The starting design was a 70-residue helical minibinder set against a host attachment protein from Pseudomonadota, possibly a single domain of it. All structures and binding effects described here were computed, not measured.

Target: MGTLNFPEETFVVVATGREAKTFHVRSGALEHDGDWTPGHLADQGPSGKSPPEQSAQDSMEATFSKIIAEKLYDLAHKGAFERLILVADPETLGEIRPLLHQEVSDKIVLEQAKTLINSPVEDIEKSLAQ

Starting design: SNELEERIVELIEEAADIIINGGEYSDFVDVLLELFRLIVEYGEKYNDELFARMLEFANFLEDEARRRYQ

The predicted pose of the binder on its target:
Amino acid sequence: MGTLNFPEETFVVVATGREAKTFHVRSGALEHDGDWTPGHLADQGPSGKSPPEQSAQDSMEATFSKIIAEKLYDLAHKGAFERLILVADPETLGEIRPLLHQEVSDKIVLEQAKTLINSPVEDIEKSLAQ
Amino acid sequence: SNELEERIVELIEEAADIIINGGEYSDFVDVLLELFRLIVEYGEKYNDELFARMLEFANFLEDEARRRYQ
């Protein structure tokens, strides 16, 4: 049962520095649209090594944020959405916001600094319903 | 930490920038081929979590280009 009070087809992006999921608001609920995810090879076998070089992982996450911003710009420029909800952990949100073209940022109706990427859709809906 | 890792990061950034700025597909392909070559070299030496992340990201870039240049 839909509980969201946002216009039909409001676009929703839920992201971290490593992946993002997209939704549209339809009939007061979130309908999953797609995934912007590099993949999950990291669960492969124990290497026995210390954590990888952080500067390289940080660079890939920063590059991912640039790609998210470009995808949003492309969609906004094509008129694929008129309203955007952006949800990401505080660090990721801080990386994405300064990269957003004004066409995208002008359409943001809600930003939430929360890590919801692994939450059930119902919990994401509750977070967005105020 | 090492020249190979640094070069791989540079190529990741270059490939992403070509996609973002609407550069030539042939330039992207040249960068991507060198990127995969160096990632394979890296994986032969280390086979660690960073290798897996680099490979995941290179595949993601290839997929993004196919959508963009379609």
């Amino acid at each position: 049962m839909g509980t969201l009070n946002f216009p039909e087809e409001t676009f929703v992006v839920v992201a971290t520095g490593r992946e993002a999921k997209t939704f549209h608001v339809r009939s007061g609920a979130l309908e999953h649209d797609g995934d912007w995810t590099p993949g999950h090879l990291a669960d492969q076998g124990p290497s026995g090594k210390s954590p990888p070089e952080q500067s390289a992982q940080d660079s890939m996450e920063a590059t991912f944020s640039k790609i998210i911003a470009e995808k949003l710009y492309d969609l906004a420029h094509k008129g694929a959405f008129e309203r955007l909800i952006l949800v990401a952990d505080p660090e990721t949100l801080g990386e994405i916001r300064p990269l957003l073209h004004q066409e995208v940022s002008d359409k943001i109706v809600l930003e939430q600094a929360k890590t919801l990427i692994n939450s059930p859709v119902e919990d994401i809906e509750k977070s967005l319903a105020q | 930490s090492n020249e190979l890792e640094e070069r791989i990061v540079e190529l990741i950034e270059e490939a992403a920038d070509i996609i973002i700025n609407g550069g030539e597909y042939s330039d992207f392909v040249d960068v991507l081929l060198e990127l995969f070559r160096l990632i394979v070299e890296y994986g032969e030496k280390y086979n660690d979590e960073l290798f897996a992340r680099m490979l995941e990201f290179a595949n993601f870039l290839e997929d993004e280009a196919r959508r963009r240049y379609q």

The binder laid helices 1 and 3 across a helical face of the target and its neighbouring loop. Binder Ile12, Ala16, Phe57 and Phe60 covered a largely hydrophobic strip formed by target Met60, Thr63, Phe64 and Ile67. At one end, binder Glu64 and Arg68 made salt bridges to target Lys71 and Glu70. This design was the first template, the running best to which each round's edits were applied.

## Round 1: Positions 26, 53, 57 and 60

Ser26 to Glu, Arg53 to Tyr, Phe57 to Ile and Phe60 to Tyr were together predicted to be strongly deleterious. Binder Ser26 had no steady partner, but Arg53 had lain against target Arg18, and both phenylalanines had covered the strip. The variant could not be placed reliably, and no single edit could be blamed.

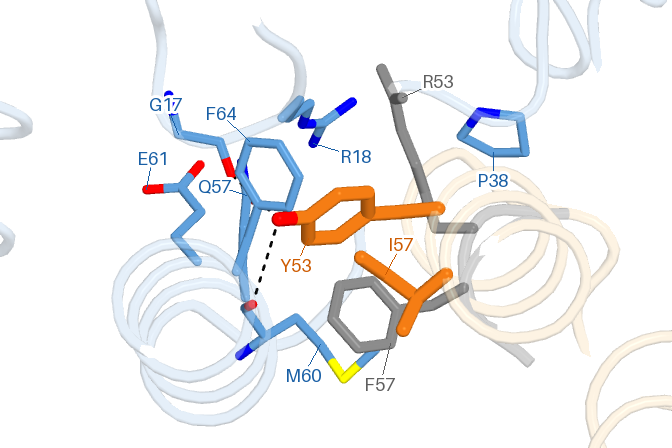
Arg53 to Tyr and Phe57 to Ile, with old side chains gray, new ones orange, and target residues including Arg18, Met60 and Phe64 blue. Throughout, dashed lines are the polar contacts of just the one model drawn; a bond that most other predictions lack is treated as absent in the text.

## Round 2: Position 52

Ala52 to Glu was predicted to be neutral and was not kept. The helix 3 alanine had grazed target Ala42, whereas glutamate formed a salt bridge with target Lys49. Binder Ala16 meanwhile lost target Ile67, which may have offset any gain.

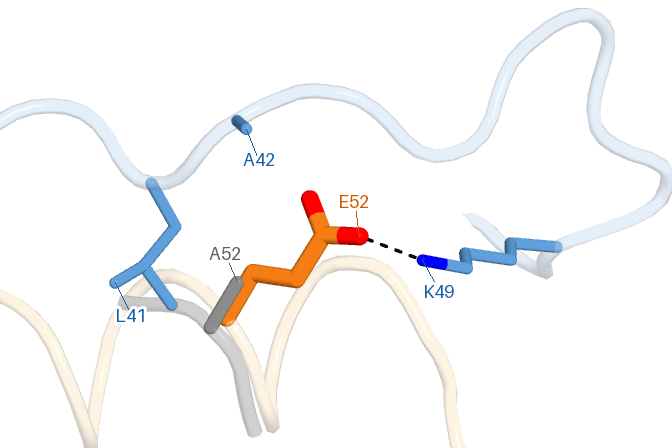
Ala52 to Glu, with target Leu41, Ala42 and Lys49.

## Round 3: Positions 12 and 55

Ile12 to Met with Leu55 to Phe underperformed in silico. Binder Ile12 had rested on target Met60, while Leu55 had only brushed target Leu41. A more flexible chain or an added ring may have fitted poorly, but the variant's placement was too uncertain to tell.

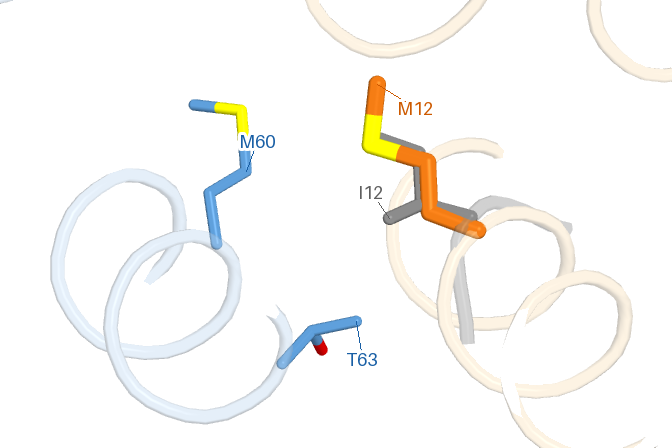
Ile12 to Met, with target Met60 and Thr63.

## Round 4: Positions 20, 47, 53 and 56

Ile20 to Glu, Asn47 to Leu, Arg53 to Trp and Glu56 to Pro gave a design expected to be a much weaker binder. No dependable complex emerged. Binder Glu56 had met target Pro38, Gly39 and Leu41, and a proline there plausibly distorted helix 3. Replacing Ile20 also risked putting an acid beside target Glu70.

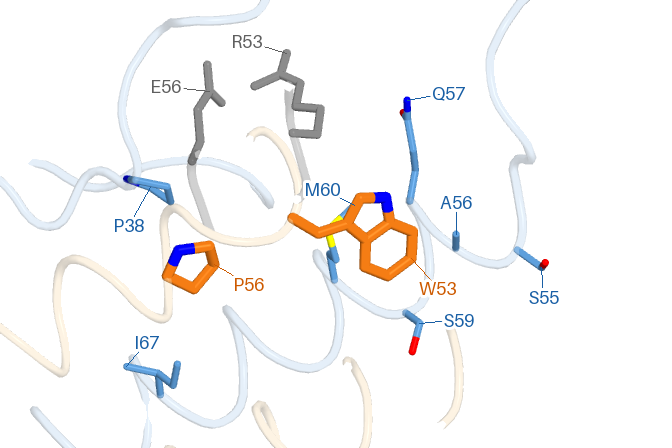
Arg53 to Trp and Glu56 to Pro, overlaid on the template's pose, with target Pro38, Gln57 and Met60.

## Round 5: Positions 16, 56, 60 and 61

Ala16 to Gln, Glu56 to Tyr, Phe60 to Tyr and Leu61 to Val underperformed badly in silico. Binder positions 16, 60 and, marginally, 61 had all met target Ile67. Reshaping that nonpolar cluster and adding polar groups may have spoiled the fit, although the new contacts were unresolved.

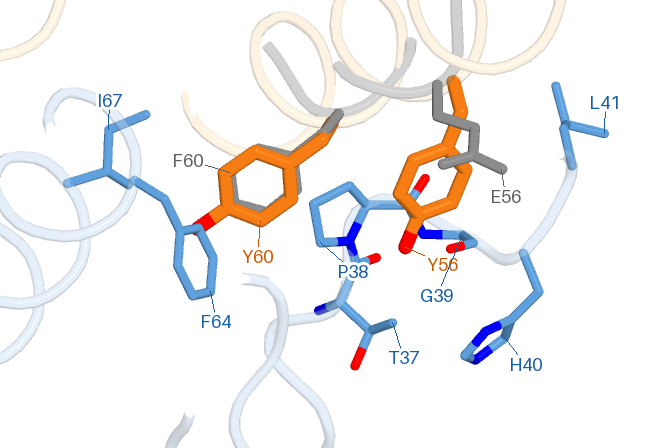
Phe60 to Tyr and Glu56 to Tyr, overlaid on the template's pose, with target Pro38, Leu41, Phe64 and Ile67.

## Round 6: Positions 20, 21, 49 and 59

With Ile20 to Val, Asn21 to Asp, Glu49 to Asp and Asn59 to Lys, the design was predicted to bind more tightly and became the template. The smaller Val20 drew back from target Lys66 and Glu70, and binder residue 49 exchanged target Pro52 for Lys49, a suitable neighbour for an acid. Binder positions 21 and 59 made no steady contact.

The pose also shifted: binder Arg53 gained a hydrogen bond to target Gln57, and binder Glu5 left the like charge of target Glu53. The benefit could not be assigned to one edit.

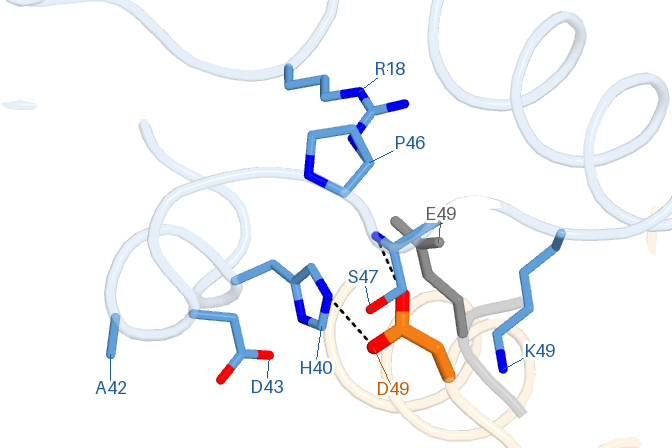
Glu49 to Asp, with target Ala42, Asp43 and Lys49.

## Round 7: Positions 5 and 48

Glu5 to Asp with Asp48 to Glu was predicted to be highly deleterious. Binder Glu5 had leaned on target Ala56, and the loop residue Asp48 had sat near target Glu53. Both charges were preserved, so side-chain length or backbone preference probably mattered, but there was no trustworthy pose to confirm it.

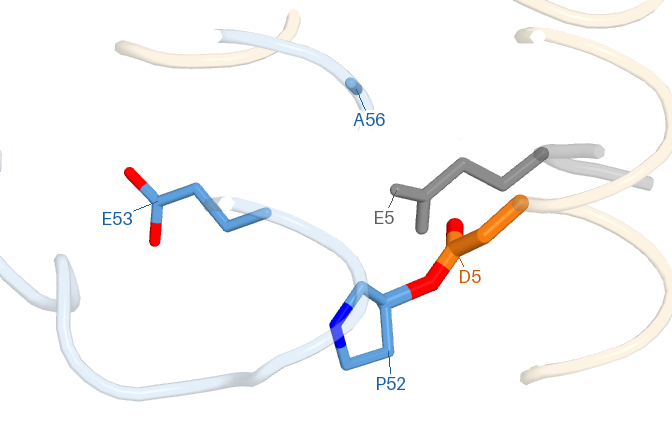
Glu5 to Asp, with target Pro52, Glu53 and Ala56.

## Round 8: Position 57

After Phe57 to Asn alone, the design was predicted to bind far more weakly. The ring had nestled among target Pro38, Met60, Thr63 and Phe64, and without it the binder found no well-defined position. A small polar amide presumably could not cover this hydrophobic centre.

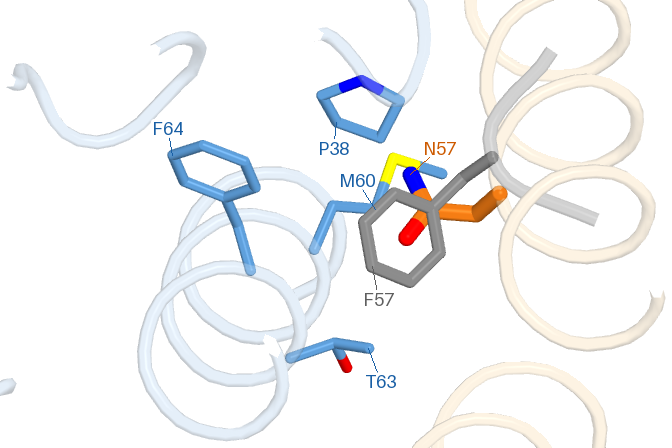
Phe57 to Asn, with target Pro38, Met60, Thr63 and Phe64.

## Round 9: Positions 20 and 48

Val20 to Phe with Asp48 to Arg underperformed by a wide margin in silico. Binder Val20 had skimmed target Lys66, Ile67 and Glu70, where a ring may have been too bulky. Arginine might have suited target Glu53, but the uncertain complex left its effect unknown.

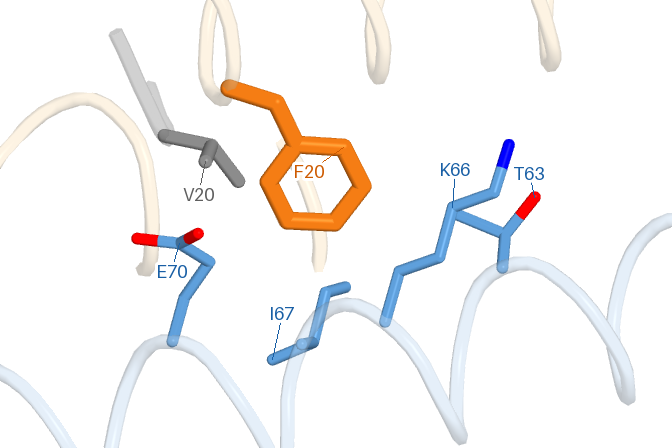
Val20 to Phe, with target Thr63, Lys66, Ile67 and Glu70.

## Round 10: Positions 53 and 61

Arg53 to Tyr with Leu61 to Ile was predicted to be strongly beneficial, giving a new template. Binder Arg53 had hydrogen-bonded to target Gln57 while sitting near the positive target Arg18. Tyrosine instead settled against target Gly39, Leu41 and Met60, probably trading repulsion for useful packing.

Binder residue 61 still only grazed target Ile67. On helix 1, Glu13 swapped a hydrogen bond to target Ser59 for a salt bridge to target Lys66, and Ala16 regained target Ile67.

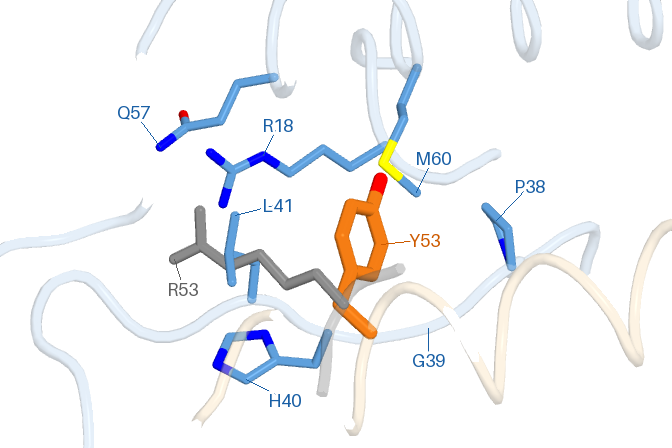
Arg53 to Tyr, with target Arg18, Gly39, Leu41, Gln57 and Met60.

## Round 11: Positions 1, 48, 56 and 57

Ser1 to Ala, Asp48 to Arg, Glu56 to Leu and Phe57 to Arg were expected to make a far weaker binder. Ser1 had hydrogen-bonded to target Glu53, and Glu56 to the backbone of target His40, which nonpolar side chains cannot do. Placement was unreliable, but given round 8, putting a charge in place of the central ring was a likely cause.

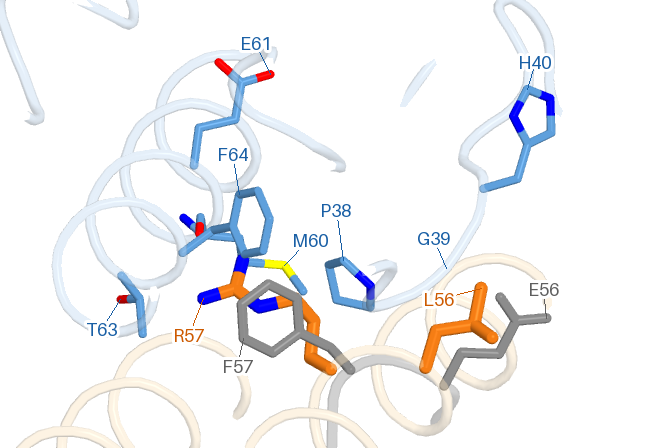
Phe57 to Arg and Glu56 to Leu, overlaid on the template's pose, with target Pro38, His40, Met60 and Phe64.

## Round 12: Position 61

The reversion Ile61 to Leu outperformed the template in silico and replaced it. Either side chain made only glancing contact with target Ile67, though binder Leu50 now reached target Glu53. The contacts explained little; leucine may simply suit the helix better than a β-branched residue. This design differed from that of round 6 only by Tyr53, which isolated tyrosine as the source of the large predicted gain.

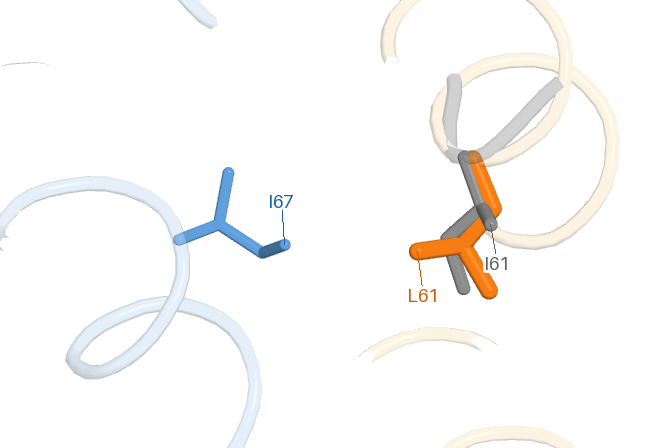
Ile61 to Leu, with target Ile67.

## Round 13: Positions 12 and 60

Ile12 to Trp with Phe60 to Tyr was predicted to be severely deleterious. No clear pose resulted. Tryptophan may have crowded target Met60, or the added hydroxyl may have fitted poorly where binder Phe60 had met target Thr37, Pro38, Phe64 and Ile67. Tyr60 had also appeared in rounds 1 and 5, but never alone.

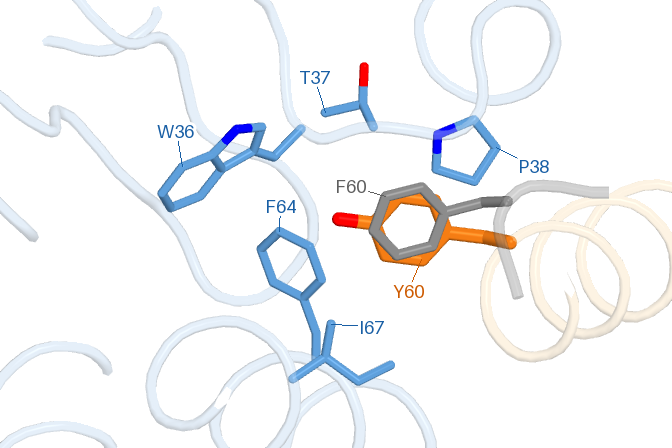
Phe60 to Tyr, with target Trp36, Thr37, Pro38, Phe64 and Ile67.

## Round 14: Positions 17, 49, 53 and 67

A design carrying Asp17 to Tyr, Asp49 to Trp, Tyr53 to Leu and Arg67 to His was predicted to bind much more weakly. It gave up the Tyr53 ring and the charges that had linked binder Asp17 to target Lys66 and binder Arg67 to target Glu70 and Asp74. With the new arrangement undefined, these losses could not be separated from the bulk of Trp49.

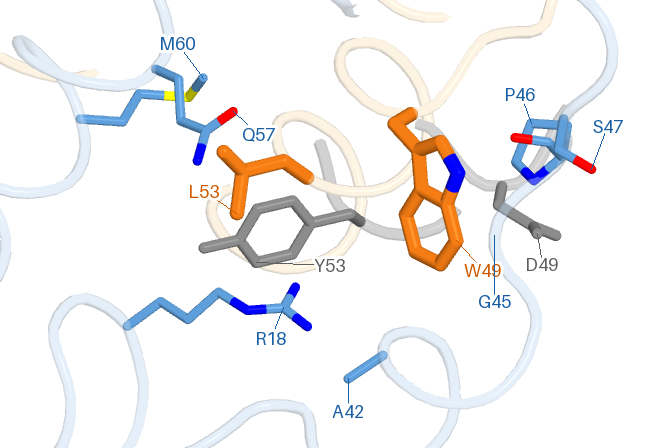
Tyr53 to Leu and Asp49 to Trp, with target Arg18, Ala42, Pro46 and Met60.

## Round 15: Positions 5 and 68

Glu5 to Tyr with Arg68 to Tyr underperformed in silico. Binder Tyr5 kept target Ala56 but lost target Pro52 and the hydrogen bond to the backbone of target Glu53. Tyr68 lay against target Glu70 and Asp74 without the former salt bridge, probably a poor exchange on an acidic patch.

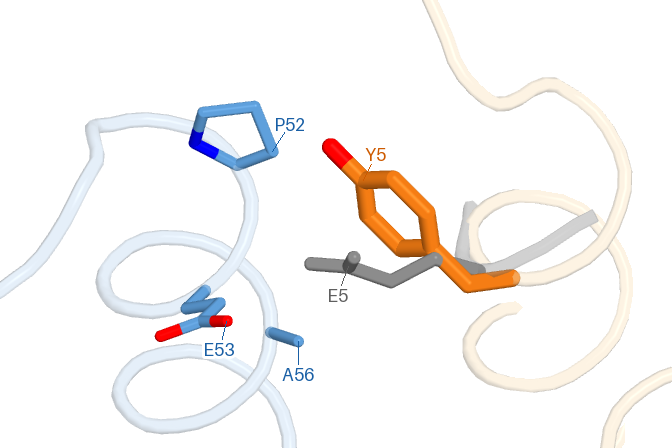
Glu5 to Tyr, with target Pro52, Glu53 and Ala56.

## Round 16: Position 68

Arg68 to Lys was predicted to be neutral, and the template stayed. Lysine kept the salt bridge to target Glu70 and added one to target Asp74, suggesting that either positive side chain served.

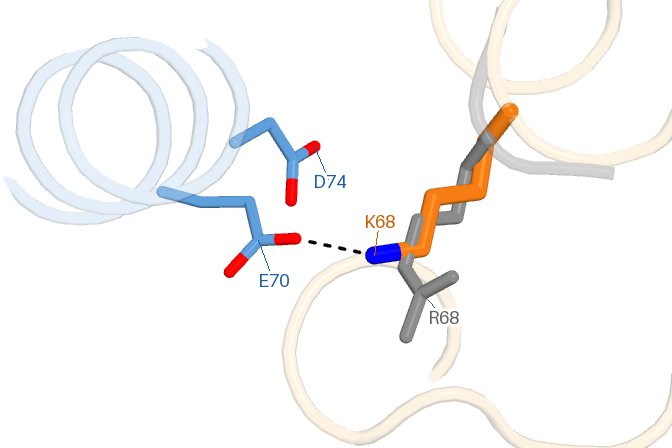
Arg68 to Lys, with target Glu70 and Asp74.

## What the predictions favored

The best design came from round 12 and was expected to be a far stronger binder than the start, with a confidently modelled interface. It carried Ile20 to Val, Asn21 to Asp, Glu49 to Asp, Arg53 to Tyr and Asn59 to Lys.

Final design: SNELEERIVELIEEAADIIVDGGEYSDFVDVLLELFRLIVEYGEKYNDDLFAYMLEFAKFLEDEARRRYQ

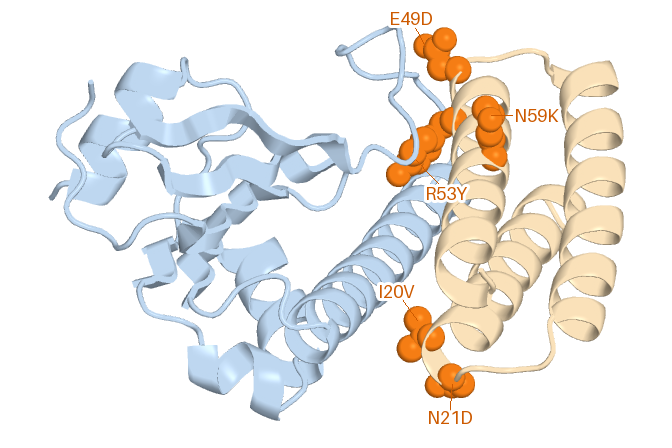
The final complex, with the target pale blue, the binder pale orange and side chains changed from the start as orange spheres.

The predictions favored an aromatic row on binder helix 3: Tyr53 against target Leu41 and Met60, Phe57 in the hydrophobic centre, and Phe60 over target Phe64 and Ile67. Leucine was preferred to isoleucine at binder position 61, and helix 1 supplied modest aliphatic side chains at 12, 16 and 20. Around this core, the favored binder had acids at 13 and 17 for target Lys66, an acid at 64 for target Lys71, and bases at 67 and 68 for target Glu70 and Asp74. Its Glu5 and Glu56 hydrogen-bonded to the target backbone.

The predictions argued most clearly against a small polar residue at binder position 57 and against arginine at 53, beside target Arg18. They also disfavored tyrosine at 60, larger side chains at 12 or 20, proline in helix 3 and removal of the flanking charges, although those warnings rested on combined edits.